# A minibinder against a Rhizophagus BTB domain-containing protein

The surface covered by the binder was largely helical, a stretch of aromatic and aliphatic side chains bordered by polar ones. It belonged to a BTB domain-containing protein from Rhizophagus, and a 91-residue minibinder lay across it. All structures and outcomes here were computed, and none was checked by experiment.

Target sequence: MESKFWPELMNGLEQLFEKKENYDVIIQAGEEPNVQEIYAHSIILCCQSNYFRSNLREKKDGKFIFKKSNIPPKILENIIRQFISK

Starting binder: SRPLYKLMLKIALNMIKIILKENPGFPKKELEKLKKKAKAALKGGIPDTPEIKKYAKEIVKRLLKILKESGDPDFDEFIKLLEYMEEILSQ

In silico complex, binder last:
């Protein structure tokens, strides 16, 4: 059974993702010519994913830059939504 | 960075709102004070990044103490997230 508070918190955070507010992660997703930038939040990604916790390393101008060329942008965006909505 | 610290304040504010809504027997007075502080910091347009960080650090620390002292396992995921925030704020 999940905590009764966590799902409601994550539901509220989904709006920040969709509105691209307060992001500190830029993910460059997909292969040319279909590369897309996805704006996200390190706190959410790192809390929900050991992969991101281990791999968000490079900062430029206070933001994490992360390349994920082997995942189409739409699929990665949906994966991130699942982290927030779960 | 300023977006990160504002996000921490927004997350903490949302946690407080959820607790106050879903747990009416929980001690309200300290949480209402923290709610006011978080709202003021987000609304006041504080331009100084070290000052925003200081607000976030204080609120995260106090909220974390309140939730840990409750002993309620329904807060375990909130505590995990707040502990991660505190780690970042200490850097």
């Amino acid at each position: 059974m999940e905590s009764k508070f966590w799902p409601e918190l994550m539901n509220g955070l989904e709006q920040l993702f969709e509105k691209k507010e307060n992001y500190d992660v830029i993910i460059q997703a997909g292969e040319e010519p279909n590369v897309q930038e996805i704006y996200a939040h390190s706190i959410i990604l790192c809390c929900q994913s050991n992969y991101f916790r281990s791999n968000l390393r490079e900062k430029k101008d206070g933001k994490f830059i992360f390349k994920k060329s082997n995942i189409p942008p739409k699929i990665l965006e949906n994966i991130i939504r699942q982290f927030i909505s779960k | 960075s300023r977006p990160l610290y504002k996000l921490m304040l927004k997350i903490a504010l949302n946690m407080i709102k959820i607790i106050l809504k879903e747990n009416p027997g929980f001690p309200k007075k300290e949480l209402e004070k923290l709610k006011k502080k978080a709202k003021a910091a987000l609304k006041g347009g504080i331009p100084d990044t070290p000052e925003i960080k200081k607000y976030a650090k204080e609120i995260v620390k106090r909220l974390l103490k309140i939730l840990k002292e409750s002993g309620d396992p329904d807060f375990d995921e909130f505590i995990k997230l707040l502990e991660y925030m505190e780690e970042i704020l200490s850097q």

The binder's helix 1 ran past target Ile43, Leu13, Leu9 and Phe5, while its helix 4 met target Phe5, Trp6, Ile43 and Cys47. Each mutant was made from the running best and compared with it. Mutations always refer to binder residues.

## The two contact helices

Ile18Arg replaced a helix 1 side chain that rested against target Phe5, Glu8 and Leu9. Predicted affinity decreased sharply, and the binder could not be placed reliably. Despite the nearby glutamate, a long cation probably suited this partly nonpolar patch poorly.

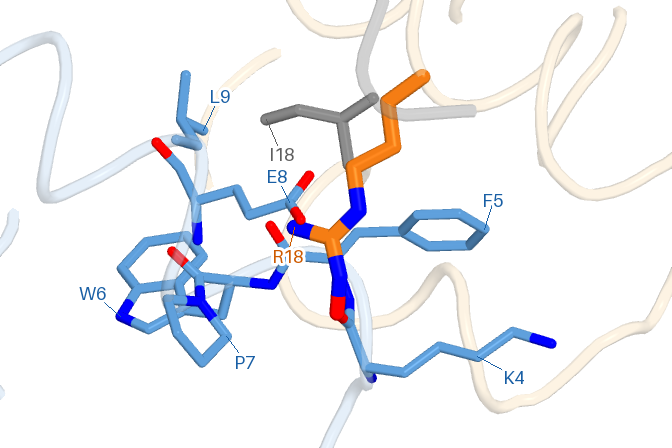
Ile18Arg near target Phe5, Glu8 and Leu9, with the old side chain gray, the new one orange and target residues blue. The close-ups each come from a single predicted structure, whose polar contacts are dashed; a bond that most other predictions lack is treated as absent in the text.

On helix 4, Leu81Asp changed a residue touching target Trp6, Ile43 and Cys47. The mutant was far inferior by the score, again without a dependable placement. Burying a carboxylate among those side chains would likely cost water contacts that nothing there could replace.

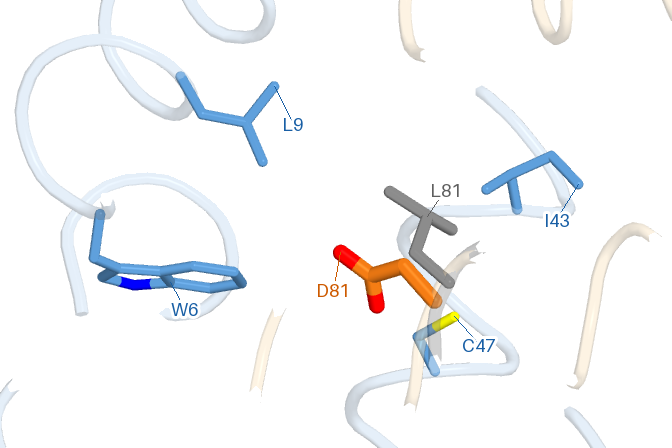
Leu81Asp with target Trp6, Leu9, Ile43 and Cys47.

Asn14Met altered a helix 1 residue that only grazed target Leu9. The modelled interface improved greatly, and this became the running best. Methionine lay against target Leu9, Gly12 and Leu13, plausibly filling the room that glycine leaves on a helix surface. Binder Pro3 also gained contact with target Gly62 and Lys63.

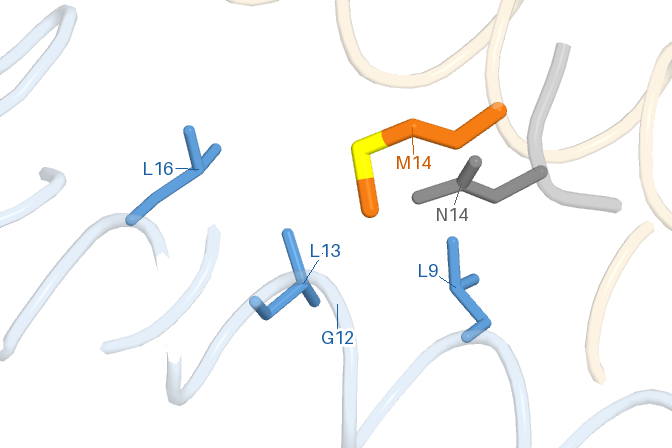
Asn14Met with target Leu9, Gly12, Leu13 and Leu16.

Ile11Glu put an acid where isoleucine had met target Leu13 and Ile43. The score stayed about level, so isoleucine remained. Glutamate merely brushed target Leu9, Met10, Leu13 and Ile43, and the contacts did not explain why a charge was tolerated there.

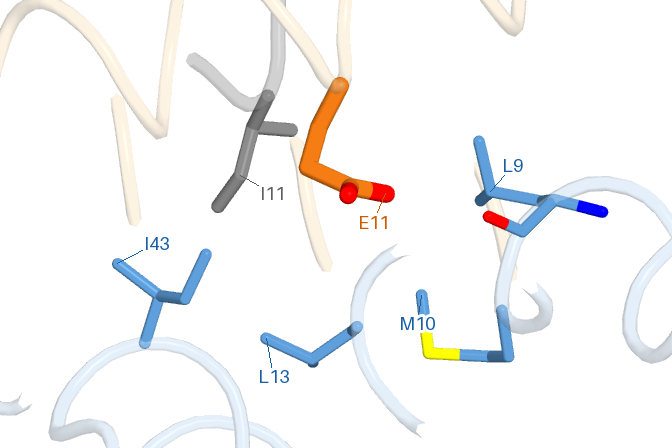
Ile11Glu with target Leu9, Met10, Leu13 and Ile43.

## Around target Phe5 and Ile43

In Leu7Pro/Glu22Ala/Glu77Leu, the leucine had touched target His41 and Ile43, Glu22 target Phe5 and Glu8, and Glu77 target Trp6. The result was a large predicted loss. Proline met target Asn22 instead, alanine kept only Phe5, and the new leucine reached Trp6 and Leu9. Proline may have distorted helix 1, although the mutations could not be separated.

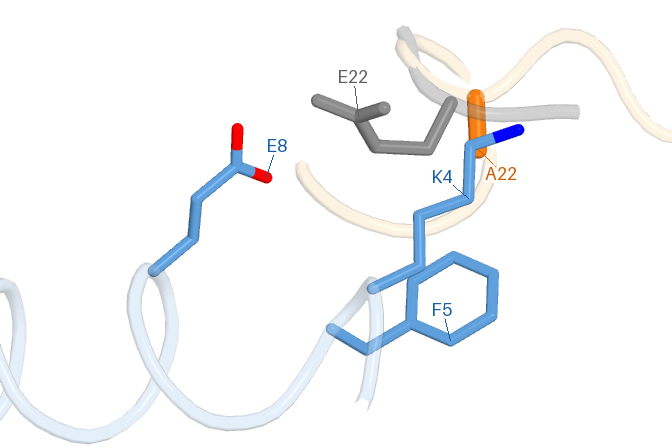
Glu22Ala with target Lys4, Phe5 and Glu8.

Met8Asp/Glu22Phe/Phe75Leu changed a methionine lying on target Ile43, the glutamate beside target Phe5 and Glu8, and a phenylalanine also touching Phe5. The modelled interface deteriorated. Aspartate hardly reached Ile43, while the new phenylalanine added target Lys4 and leucine retained Phe5. Losing nonpolar cover over Ile43 was one possible cause.

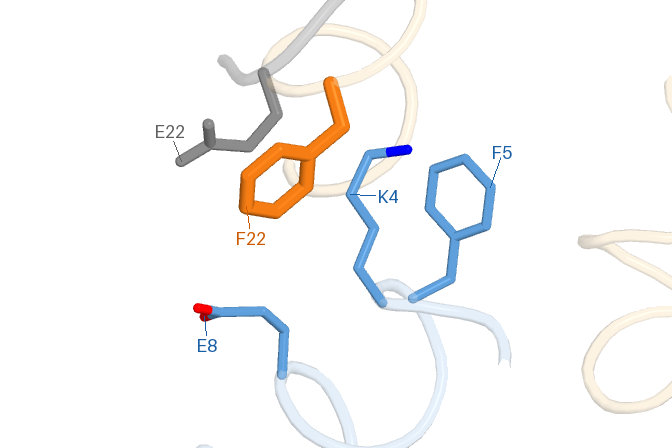
Glu22Phe with target Lys4, Phe5 and Glu8.

Phe78Arg removed a helix 4 ring nestled among target Phe5, Trp6 and Leu9. This mutant was predicted to bind much more weakly. The binder shifted, and arginine, though still touching both aromatics and hydrogen bonding to target Ser3, lost Leu9. A polar bond apparently could not replace the ring's nonpolar fit.

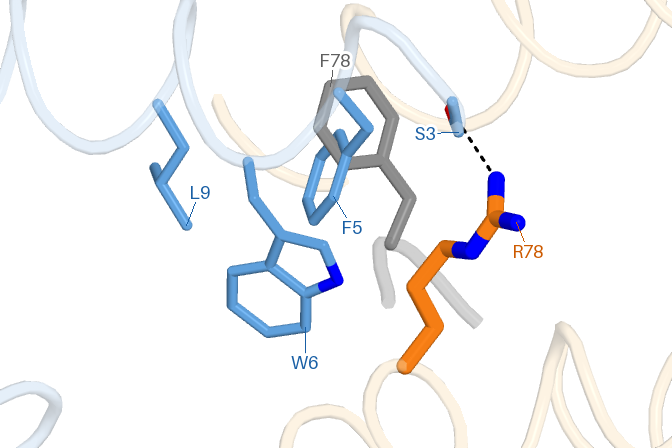
Phe78Arg with target Ser3, Phe5, Trp6 and Leu9.

Ile18Thr returned to the isoleucine against target Phe5, Glu8 and Leu9. Predicted affinity was essentially unchanged, and the running best stood. Threonine lost Leu9 but held the others, suggesting that a compact, uncharged, beta-branched side chain could suffice.

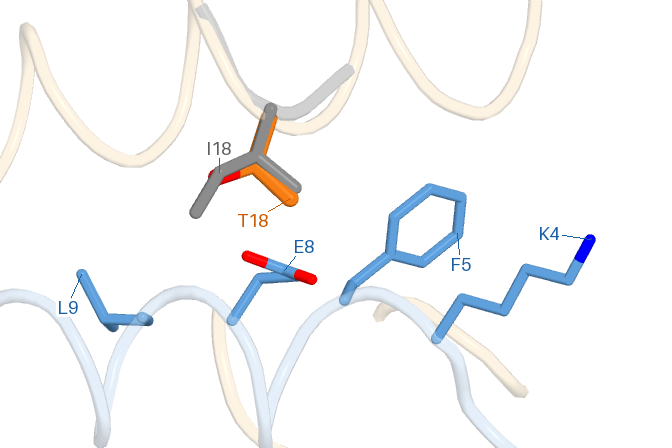
Ile18Thr with target Phe5, Glu8 and Leu9.

## Along helix 1 and beside target Trp6

Lys10Tyr exchanged a helix 1 side chain leaning on target Leu16. It brought neither a predicted gain nor a loss and was not kept. Tyrosine touched Leu16 and added target Asn22, so extra contact at this edge seemed to count for little.

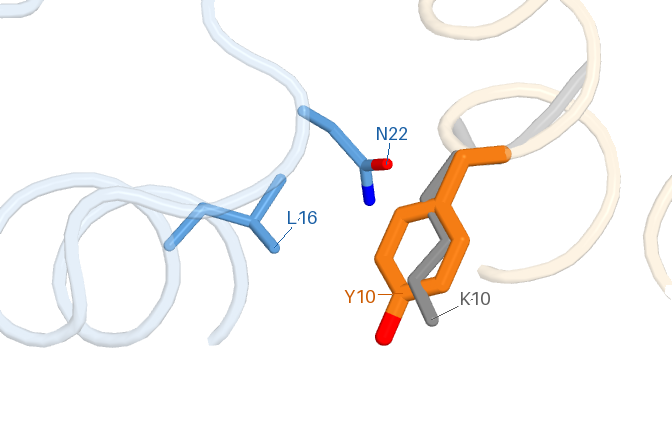
Lys10Tyr with target Leu16 and Asn22.

Glu77Ala trimmed a helix 4 residue adjoining target Trp6. The modelled interface held steady, and glutamate stayed. Alanine still touched the tryptophan, which implied that the acid group contributed little.

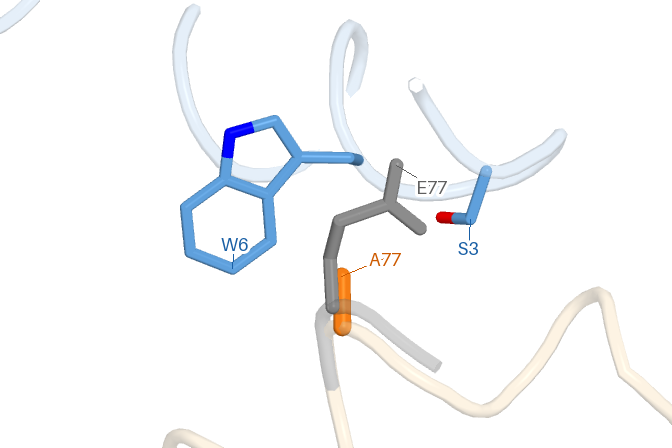
Glu77Ala with target Ser3 and Trp6.

Lys10His/Met15Val/Glu22Asn involved residues touching target Leu16, target Leu9, and target Phe5 and Glu8, respectively. The mutant scored about the same and was set aside. Histidine traded Leu16 for a hydrogen bond to target Asn22, valine kept Leu9, and asparagine replaced the like-charge approach to Glu8 with a hydrogen bond. Either each mutation mattered little or their effects cancelled.

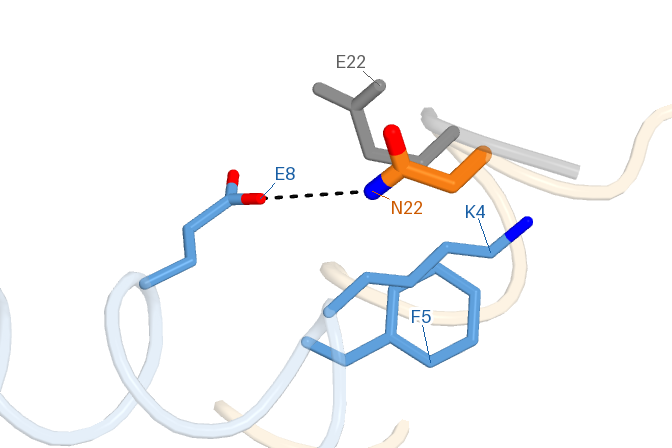
Glu22Asn with target Lys4, Phe5 and Glu8.

Met8Pro/Ile18Leu/Glu77Thr altered the methionine on target Ile43, the isoleucine on target Phe5, Glu8 and Leu9, and the glutamate on target Trp6. The modelled interface deteriorated severely. Proline and threonine kept those partners, but leucine lost Phe5, and binder Pro3 and Leu4 lost contacts too. A proline within helix 1, leucine's different branching, or both might have been responsible.

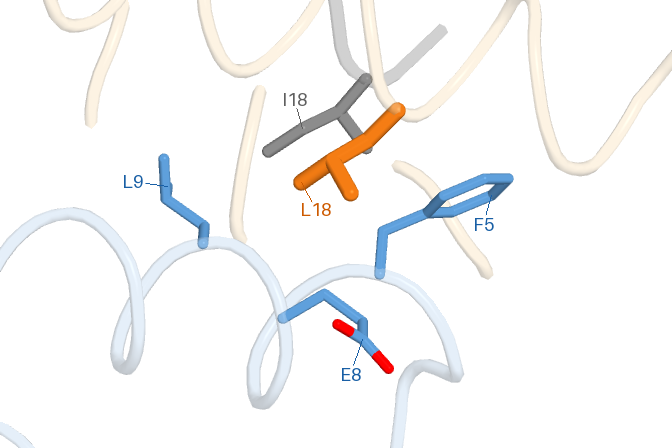
Ile18Leu with target Phe5, Glu8 and Leu9.

Ile18Lys placed an amine at that same position facing target Phe5, Glu8 and Leu9. Predicted affinity decreased steeply. Lysine touched only Glu8, and binder Lys21 lost its salt bridge to that residue. Taken with arginine and threonine, this suggested that the site accepted some polarity but not a long, positively charged side chain.

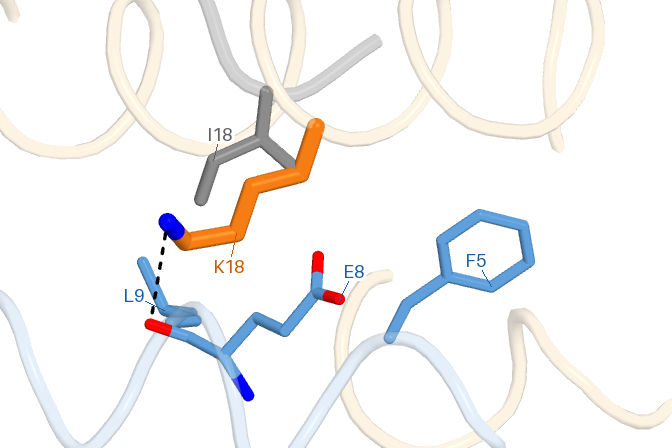
Ile18Lys with target Phe5, Glu8 and Leu9.

Near the start of helix 1, Leu4Tyr enlarged a side chain resting on target Ile43. A large predicted loss followed. Tyrosine lay against target Asp24 instead, binder Ile11 also left Ile43, and binder Pro3 lost target Gly62 and Lys63. The ring was probably too bulky for leucine's place.

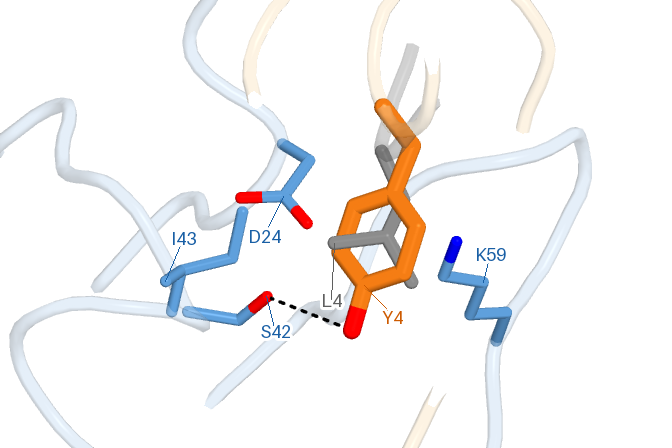
Leu4Tyr with target Asp24, Ser42, Ile43 and Lys59.

## Helix 4 and positions off the contact face

Lys80Gly removed a helix 4 side chain with no lasting target contact. The mutant was predicted to bind more tightly and became the running best. Glycine made no steady contact either, though binder Lys10 now touched target Asn22. The contacts offered no clear explanation, and the effect may have been indirect.

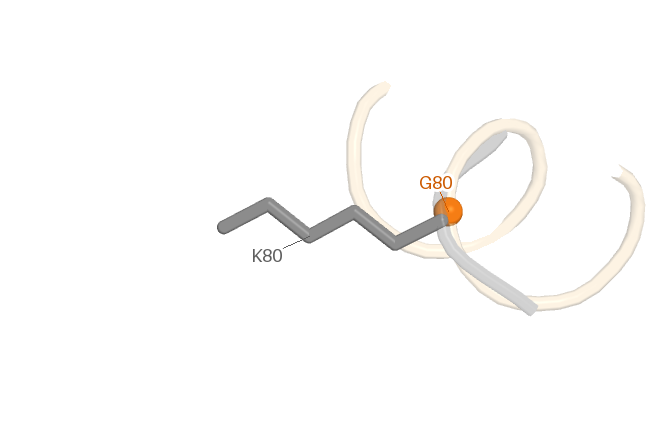
Lys80Gly, with no target residue close enough to be drawn.

In that design, binder Glu77 hydrogen bonded to target Ser3, both it and Leu81 touched target Trp6, and Met85 touched target Ile43. Glu77Gln/Leu81Met/Met85Ile changed all three. Predicted affinity barely moved, and the mutant was not adopted. Glutamine kept Trp6 without the hydrogen bond, methionine spanned Trp6 and Ile43, and isoleucine retained Ile43. These conservative exchanges seemed to preserve the fit overall.

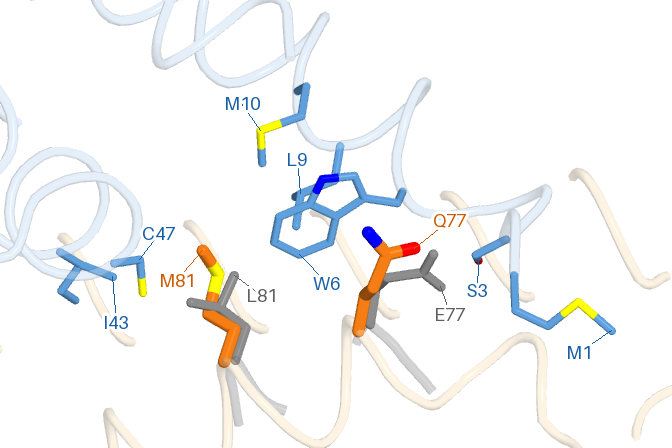
Leu81Met and Glu77Gln with target Ser3, Trp6, Ile43 and Cys47.

Lys29Glu/Glu77Gln/Leu81Met paired the same two mutations beside target Trp6 with one on helix 2, where lysine had no steady target partner. The mutant was superior by the score, and all three were carried forward. Methionine now reached target Trp6, Ile43 and Cys47, glutamine kept Trp6, and binder Ser1 hydrogen bonded to the backbone of target Gly62. The new glutamate stayed off the interface. The difference from the preceding mutant could have reflected its charge, the retention of binder Met85, or both.

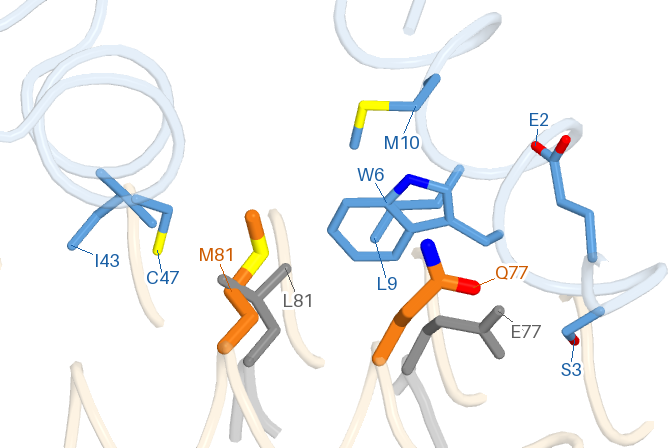
Leu81Met and Glu77Gln with target Trp6, Leu9, Ile43 and Cys47.

Tyr84Trp enlarged a ring lying against target Ile43, Cys46, Cys47 and Arg53. Predicted affinity decreased, so tyrosine stayed. Tryptophan held both cysteines and the arginine but lost Ile43, as did binder Met8. The wider ring may have eased the binder away from that residue.

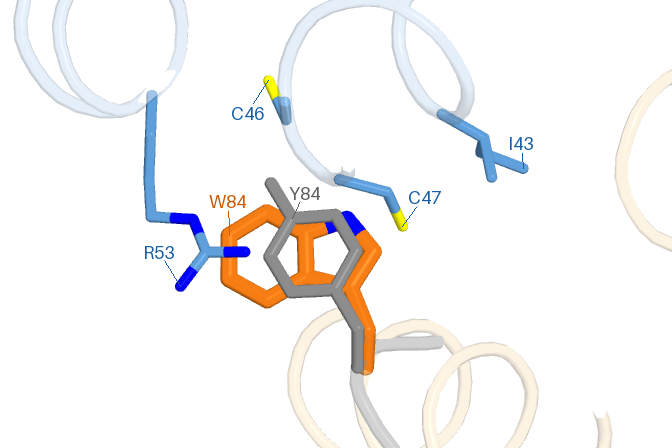
Tyr84Trp with target Ile43, Cys46, Cys47 and Arg53.

## The whole interface

The best design overall carried Asn14Met/Lys29Glu/Glu77Gln/Lys80Gly/Leu81Met. It was far superior to the start by the score, and its interface was predicted with confidence.

Final binder: SRPLYKLMLKIALMMIKIILKENPGFPKEELEKLKKKAKAALKGGIPDTPEIKKYAKEIVKRLLKILKESGDPDFDQFIGMLEYMEEILSQ

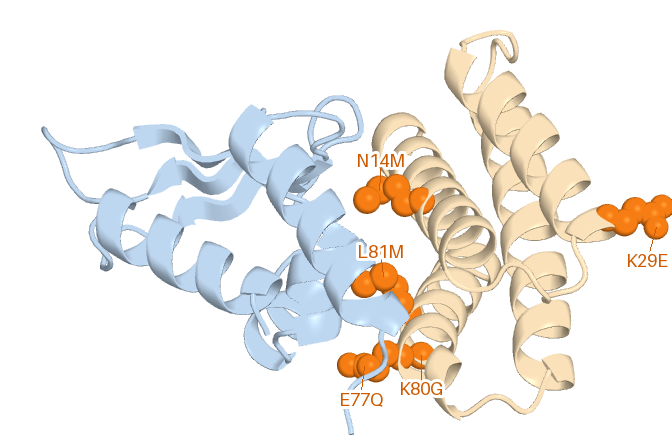
The final complex, with the target pale blue, the binder pale orange and side chains that differ from the start as orange spheres.

The predictions favored nonpolar cover over target Phe5, Trp6, Leu9, Leu13 and Ile43. On binder helix 1, that meant methionine at 14 over target Gly12, leucine at 4, and a compact, uncharged residue at 18, either isoleucine or threonine. On helix 4, it meant phenylalanine at 78, leucine or methionine at 81, and tyrosine at 84. Binder positions 10, 11 and 77 were more forgiving, while the advantage of glycine at 80 remained unexplained.

The predictions disfavored long cations at binder positions 18 and 78, aspartate at 81, and the larger side chains tried at 4 and 84. Proline at 7 or 8 and aspartate at 8 also looked risky, though they appeared only alongside other mutations. Throughout, keeping the binder close against target Ile43 and the Phe5 patch seemed to matter more than adding hydrogen bonds around the rim.